The target was a chemokine interleukin-8-like domain-containing protein from Salmoninae.

Target sequence: MKCVIKCYSFCLLFLTAFLMHRRQRCLCLKTRDRVNSSNIVQSTVHQRSAMCDHVEIVVKLKIPSKHICLNPDSKMGRRIQTKWNLKN

Starting antibody Fv, each chain numbered sequentially: VH: QVQLVESGGGVVQPGRSLRLSCAASGFTFSDYYMHWVRQAPGKGLEWVALIDSDGSNKYYADSVKGRFTISRDNSKNTVYLQVNTLRAEDTALYYCARDIDPSSTYSGTAMDYWGQGTLVTVSS VL: QSVLTQPPSVSAAPGQMVTISCSGSSSNIGSGWVSWYQHLPGTAPKLLIYDDDDRPSGIPDRFSGSKSGTSVTLGITGLQTGDEADYYCGTEGSSDTVFVFGGGTKLTVL

Predicted structure:
């Protein structure tokens, strides 16, 4: 009884974590190749991890104040990654 | 079941003011940016204003800067447009619209749900 | 004198296909995502396409969007008489303008 309950609870926890990981595995659903560079106030590069198996680039725009995703393989994305890697 | 209902339009003289309201329901209003868009008689759509989800940032078309103020009250699920110093060219049907991008989706700027509009007529 | 240029009108027969163009610049269409709106007389505008080519839930796949450089196109297949409306493209504007609409295109179904 105790062993079966522990295994069932562990399997349920694993299944819920797997489902949440799949849904929240990556931040970006769609990316754009560039934005007007004067409209970028902040960039964040999320490296590959257990949460997401590829690089994600999130930029904060000035107008409107919101976040969007850049394609890491685009010309702009590669330049942002180079700048990020030098700083971090 | 997303619903937006504008109110507060009417016939006013030039130089007067109106406050337009847009009551929202069927979604978590505090997660969404909100727009105002207008259409003058016989003309196309014109974007007017945008407000951030918590009201901290506000944006205006050049045609209304300094005269119009967008605001919101998240406890009442309502966005407002204060329209001051009205001119004949401000005569239009005013729509409120929800921005498609809640804080978690990173979509571009687009307006997925719209109200029916409230008519402002500026006439002497 | 819209920043985004659309033909004033297009027409086609029921069952046919039509395209509606929208031309801009590298600072708007070239740097941002485009959305398309249907405006039937006496109703609120309706989002057809966002993020260049995505359809919201409930929009049939006979509506499609595409982008080439600084131009975008709305495609409508299997035209129905209920498709007769004004169609607007819209995109993120320059740094001081959040959003701009095209001048609109009147679709007539003959």
């Amino acid at each position: 009884m105790k062993c079966v309950i522990k295994c069932y609870s562990f399997c349920l926890l694993f299944l819920t974590a797997f489902l949440m990981h799949r849904r929240q595995r990556c931040l970006c659903l769609k990316t754009r190749d560039r934005v007007n560079s004067s409209n970028i106030v902040q960039s964040t590069v999320h490296q590959r991890s257990a949460m997401c198996d590829h690089v994600e680039i999130v930029v904060k725009l000035k107008i409107p104040s919101k976040h969007i995703c850049l394609n890491p393989d685009s010309k702009m994305g590669r330049r942002i990654q180079t700048k990020w890697n030098l700083k971090n | 079941q997303v619903q937006l209902v504008e109110s507060g339009g009417g016939v006013v003289q030039p130089g007067r003011s109106l406050r337009l309201s847009c009551a929202a329901s069927g979604f978590t209003f505090s997660d969404y940016y909100m727009h105002w868009v207008r259409q003058a008689p016989g003309k196309g759509l014109e974007w007017v204003a945008l407000i951030d989800s918590d009201g901290s940032n506000k944006y205006y078309a050049d045609s209304v800067k300094g005269r119009f103020t967008i605001s919101r009250d998240n406890s009442k699920n309502t966005v407002y447009l204060q329209v001051n110093t009205l001119r004949a060219e401000d005569t239009a049907l005013y729509y409120c619209a929800r921005d498609i991008d809640p804080s978690s989706t990173y979509s571009g700027t687009a307006m997925d749900y719209w109200g029916q509009g409230t008519l402002v007529t500026v006439s002497s | 004198q819209s920043v985004l240029t659309q033909p004033p009108s297009v027409s086609a027969a029921p069952g046919q296909m039509v395209t509606i163009s929208c031309s801009g610049s590298s600072s708007n269409i070239g740097s941002g995502w485009v959305s398309w709106y249907q405006h039937l007389p006496g109703t609120a505008p309706k989002l057809l396409i966002y993020d260049d080519d995505d359809r919201p839930s409930g929009i049939p796949d006979r509506f499609s969007g595409s982008k080439s450089g600084t131009s975008v196109t709305l495609g409508i297949t299997g035209l129905q008489t209920g498709d007769e409306a004004d169609y607007y493209c819209g995109t993120e504007g320059s740094s001081d303008t959040v959003f701009v609409f095209g001048g609109g295109t009147k679709l007539t179904v003959l």

All structures and binding outcomes described here were predicted by computation, and none was measured.

## Variant 1

With heavy-chain Asn57→Lys and Asp101→Gly, the binder's hold on the target was predicted to tighten. Lys57 rested against target Ser65, which asparagine had only grazed. Gly101 gave up a salt bridge to target Lys66, but heavy-chain Asp99 formed one instead, and heavy-chain Tyr33 packed against the same lysine. This rearrangement may explain the gain, though neither substitution was tested alone. The variant became the working design.

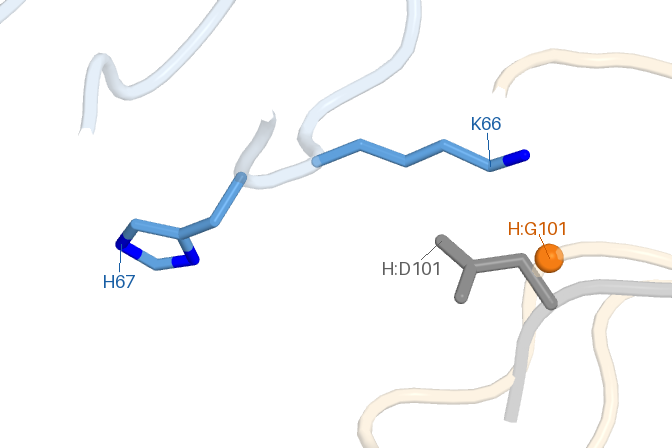
Heavy-chain Asp101→Gly, with the old side chain gray, the new residue orange, and target Lys66 and His67 blue. In every panel, a dashed line is a polar contact in that particular model; the text counts only contacts that most of the models share.

## Variant 2

Against the working design, heavy-chain Leu50→Pro with Thr105→Lys was predicted to bind far more weakly. Leu50 had lain against target Pro64, and Thr105 against target Leu29. No reliable complex emerged, so the cause was uncertain, but proline may have distorted the backbone, and lysine brought positive charge toward an already basic surface.

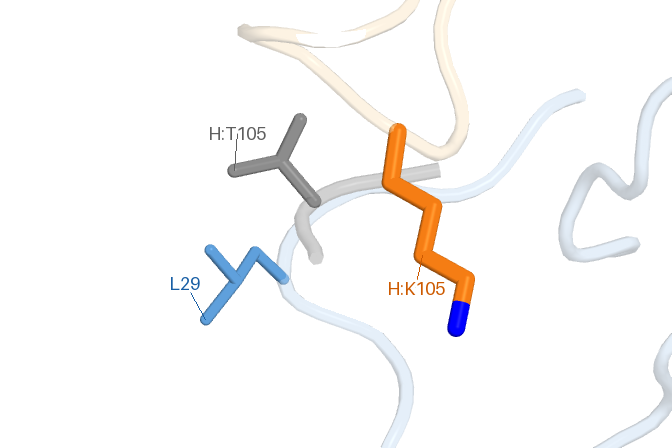
Heavy-chain Thr105→Lys beside target Leu29.

## Variant 3

Modelling of heavy-chain Tyr106→Ser with light-chain Gly32→Ser indicated impaired binding. The CDR-H3 tyrosine had covered target Leu27, His67, Ile68 and Cys69, whereas serine merely brushed target Leu29 and Lys30. The bridge from heavy-chain Asp99 to target Lys66 also disappeared. Light-chain position 32 remained marginal, making loss of the aromatic ring the likelier cause.

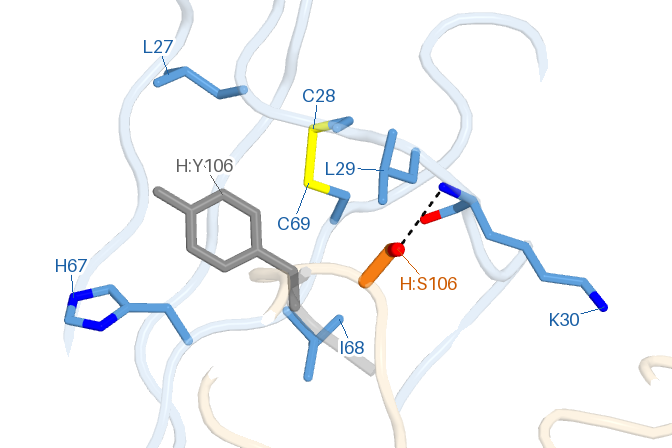
Heavy-chain Tyr106→Ser among target Leu27 to Lys30 and His67 to Cys69.

## Variant 4

With heavy-chain Leu50→Gln and light-chain Asp53→Gln, the binder's hold was expected to loosen greatly. One substitution put a polar amide where leucine had met target Pro64, and the other removed a charge paired with target Lys30. Either could have mattered, but the variant could not be placed with confidence.

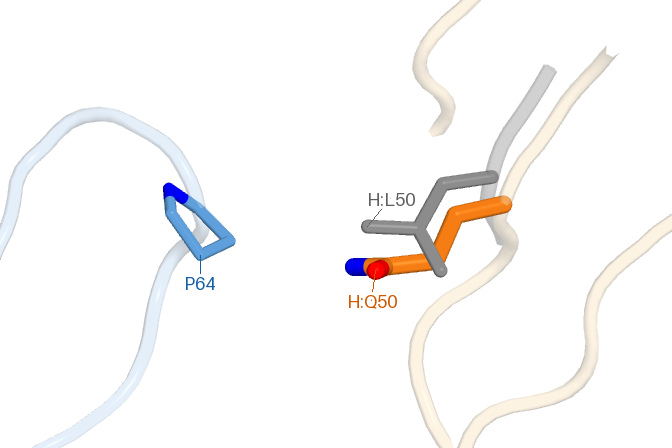
Heavy-chain Leu50→Gln beside target Pro64.

## Variant 5

Heavy-chain Lys57→Tyr with light-chain Asp96→Leu gave a far weaker predicted binder than the working design. Lys57 had packed against target Ser65, while Asp96 had scarcely reached target Ile63. These modest contacts did not explain so large a loss, and no dependable structure was obtained.

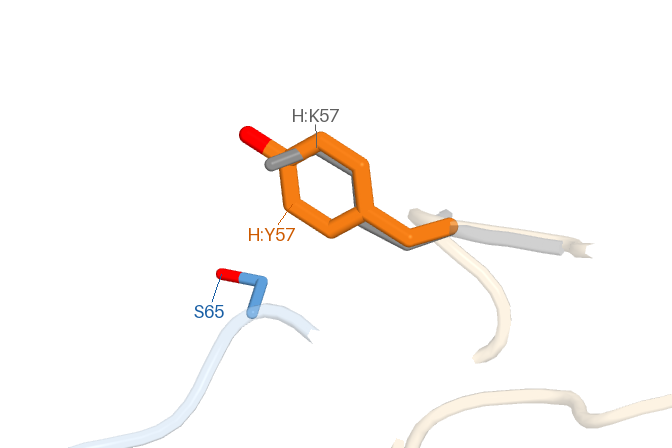
Heavy-chain Lys57→Tyr beside target Ser65.

## Variant 6

For heavy-chain Tyr106→Ile with light-chain Ser95→Trp, computation indicated severely impaired binding and left the pose unresolved. Branched isoleucine may have fitted poorly where the flat ring had covered target Leu27, His67 and Cys69. Tryptophan may also have crowded a site where serine had only skimmed target Ile63.

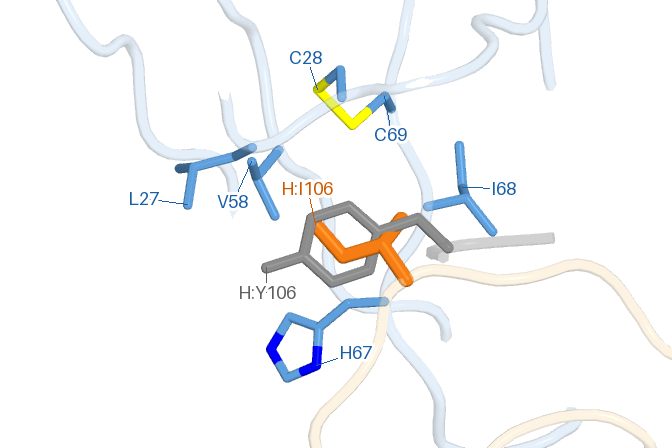
Heavy-chain Tyr106→Ile with target Leu27, Val58, His67 and Cys69.

## Variant 7

With heavy-chain Asp54→Gly and Thr105→Asp, the predicted hold loosened sharply. Asp54 had made no consistent target contact, and Thr105 had leaned on target Leu29. Glycine might have made CDR-H2 too flexible, and a carboxylate is a poor partner for leucine, but without a credible pose both ideas remained conjecture.

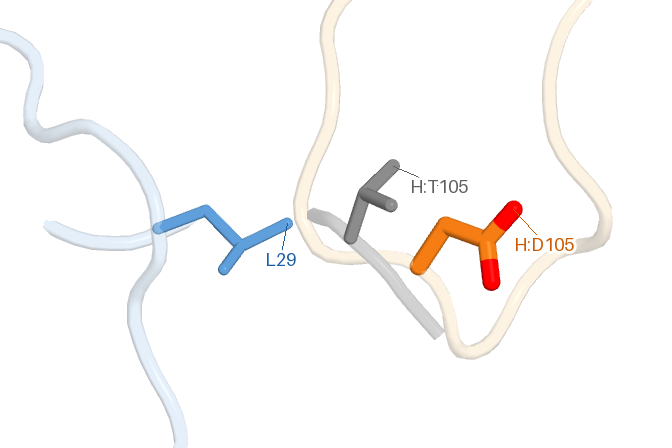
Heavy-chain Thr105→Asp beside target Leu29.

## Variant 8

Relative to the working design, heavy-chain Tyr33→Asn with light-chain Ser31→Phe was predicted to be the weaker binder. Asn33 lost tyrosine's hydrogen bond to the target Ser65 backbone and its packing against target Lys66. Phe31 lay against target Val35 and Asn36 but lacked serine's hydrogen bonds to target Arg34 and Asn36. New contacts elsewhere apparently failed to compensate.

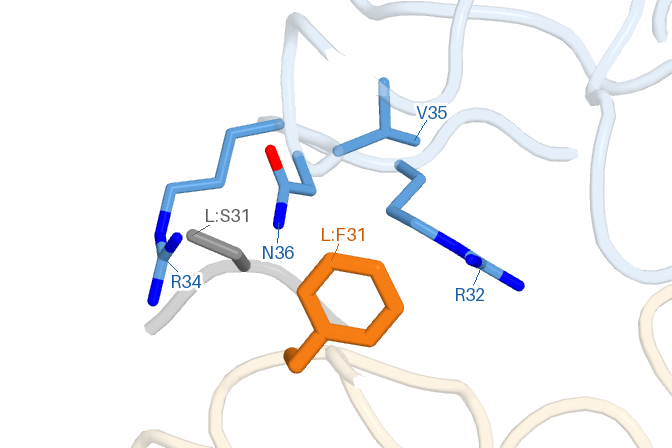
Light-chain Ser31→Phe with target Arg32, Arg34, Val35 and Asn36.

## Variant 9

Modelling of heavy-chain Ile100→Lys with light-chain Asp51→Glu indicated improved binding. Position 100 had no steady contact with the target before or after, and Glu51 kept aspartate's packing and backbone hydrogen bond with target Lys30. Heavy-chain Thr105 lost its packing against target Leu29. The contacts thus left the gain unexplained. Both substitutions entered the working design.

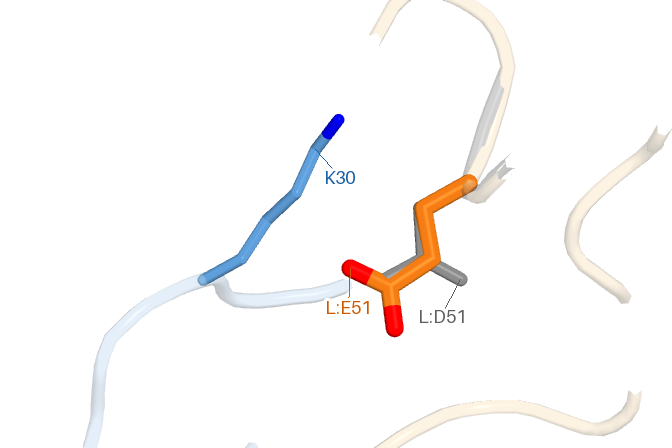
Light-chain Asp51→Glu beside target Lys30.

## Variant 10

With light-chain Ser31→Gln and Val98→Gly, the hold was computed to become far looser, and no trustworthy complex formed. Glutamine may have been too long to reproduce serine's hydrogen bonds to target Arg34 and Asn36, while glycine removed the CDR-L3 side chain that had rested on target Pro64.

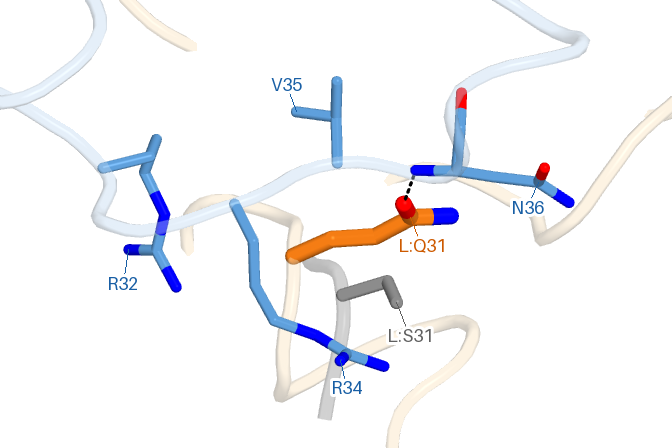
Light-chain Ser31→Gln with target Arg32, Arg34, Val35 and Asn36.

## Variant 11

Light-chain Gly30→Ser with Asp53→Leu was expected to bind much more weakly than the working design. Gly30 had lightly touched target Arg34, and Asp53 had formed a salt bridge with target Lys30. The new pose was uncertain. As in variant 4, losing the CDR-L2 carboxylate was a plausible cause, although neither variant isolated it.

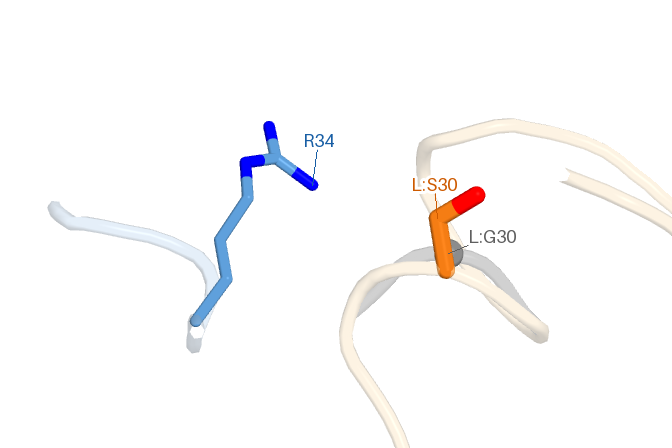
Light-chain Gly30→Ser near target Arg34, superimposed on the working design's pose.

## Variant 12

For light-chain Glu51→Asp with Glu92→Ser, the prediction was greatly impaired binding, with no well-defined complex. Aspartate at position 51 had engaged target Lys30 in earlier designs. Suspicion therefore fell mainly on Ser92, which could not retain the salt bridge to target Arg32.

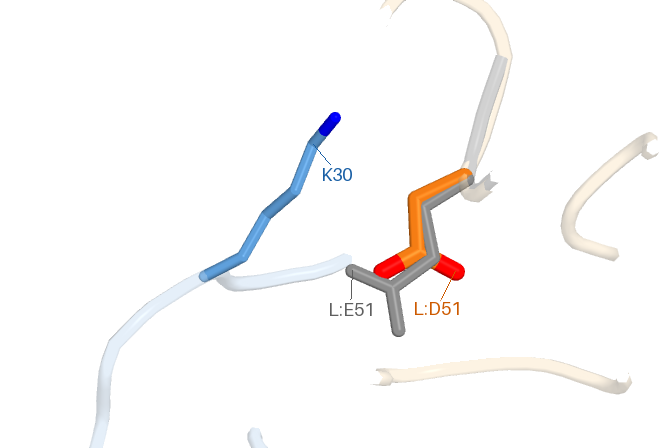
Light-chain Glu51→Asp near target Lys30, superimposed on the working design's pose.

## Variant 13

With light-chain Ser26→Asp and Glu92→Asp, the binder's hold was predicted to tighten. Asp26 in CDR-L1 kept the backbone hydrogen bond to target Arg34 and added a salt bridge to it. The shorter Asp92 still paired with target Arg32, and light-chain Ser95 gained packing against target Asn36. The added charge pair plausibly helped, though its share was not isolated. Both substitutions were carried forward.

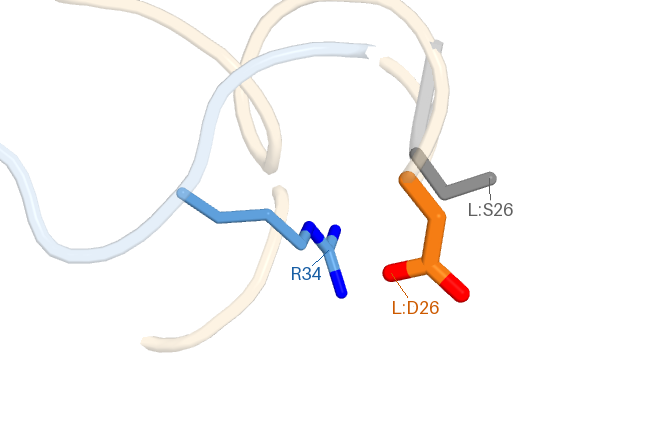
Light-chain Ser26→Asp beside target Arg34.

## Variant 14

Compared with the working design, heavy-chain Ser107→Glu with Gly108→Leu was a far weaker binder in the model. Glu107 packed against target Lys66 without forming a salt bridge, and Leu108 lost glycine's backbone hydrogen bond to that lysine. This stretch of CDR-H3 may have needed small residues to bring its backbone close.

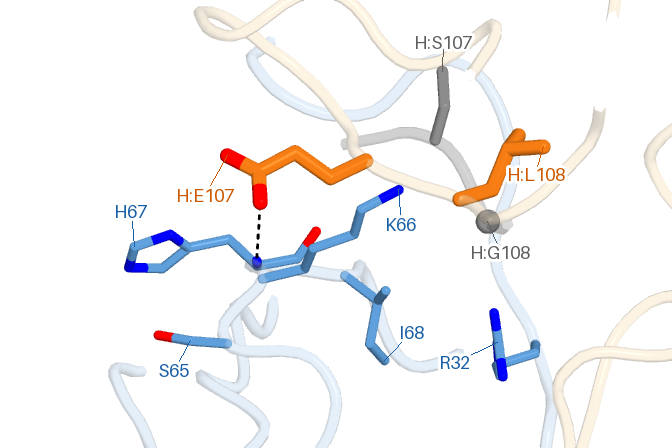
Heavy-chain Ser107→Glu and Gly108→Leu with target Arg32 and Ser65 to Ile68.

## Variant 15

Modelling of heavy-chain Tyr59→Leu with Tyr106→Phe indicated essentially unaltered binding. Leu59 still covered target Ile63 and Pro64 but lost the hydrogen bond to the target Ser65 backbone. Phe106 retained target Leu27, His67 and Cys69 while releasing Val58. Packing seemed to matter more than either hydroxyl. The working design was kept unchanged.

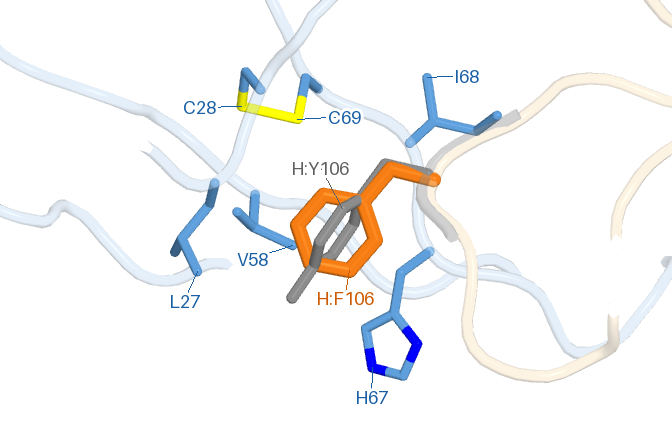
Heavy-chain Tyr106→Phe with target Leu27, Val58, His67 and Cys69.

## The final design

Variant 13 was the best overall, with far better predicted binding than the start. It carried heavy-chain Asn57→Lys, Ile100→Lys and Asp101→Gly, and light-chain Ser26→Asp, Asp51→Glu and Glu92→Asp.

Final sequence: VH: QVQLVESGGGVVQPGRSLRLSCAASGFTFSDYYMHWVRQAPGKGLEWVALIDSDGSKKYYADSVKGRFTISRDNSKNTVYLQVNTLRAEDTALYYCARDKGPSSTYSGTAMDYWGQGTLVTVSS VL: QSVLTQPPSVSAAPGQMVTISCSGSDSNIGSGWVSWYQHLPGTAPKLLIYEDDDRPSGIPDRFSGSKSGTSVTLGITGLQTGDEADYYCGTDGSSDTVFVFGGGTKLTVL

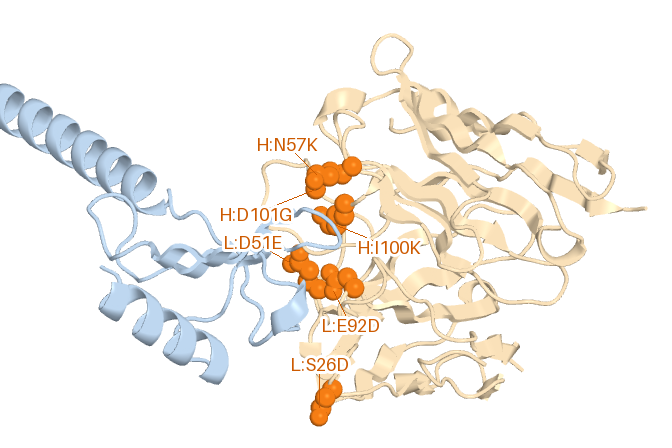
The final complex, with the target pale blue, the binder pale orange, and side chains that differ from the start as orange spheres.

The predictions favored acidic partners for the target's basic residues: light-chain Asp53 and Asp54 for Lys30, light-chain Asp92 for Arg32, light-chain Asp26 for Arg34, and heavy-chain Asp99 for Lys66. They also favored an aromatic ring at heavy-chain position 106, and nonpolar packing around target Pro64 from heavy-chain positions 50 and 59 and light-chain Val98. Heavy-chain Tyr33 and Gly108 and light-chain Ser31 supplied hydrogen bonds that appeared worth preserving.

Because substitutions came in pairs, these individual roles remained inferences. Within that limit, the predictions argued against neutralizing light-chain positions 53 or 92, removing the ring at heavy-chain 106, thinning the nonpolar contact with target Pro64, or adding bulk at light-chain 31 or heavy-chain 108.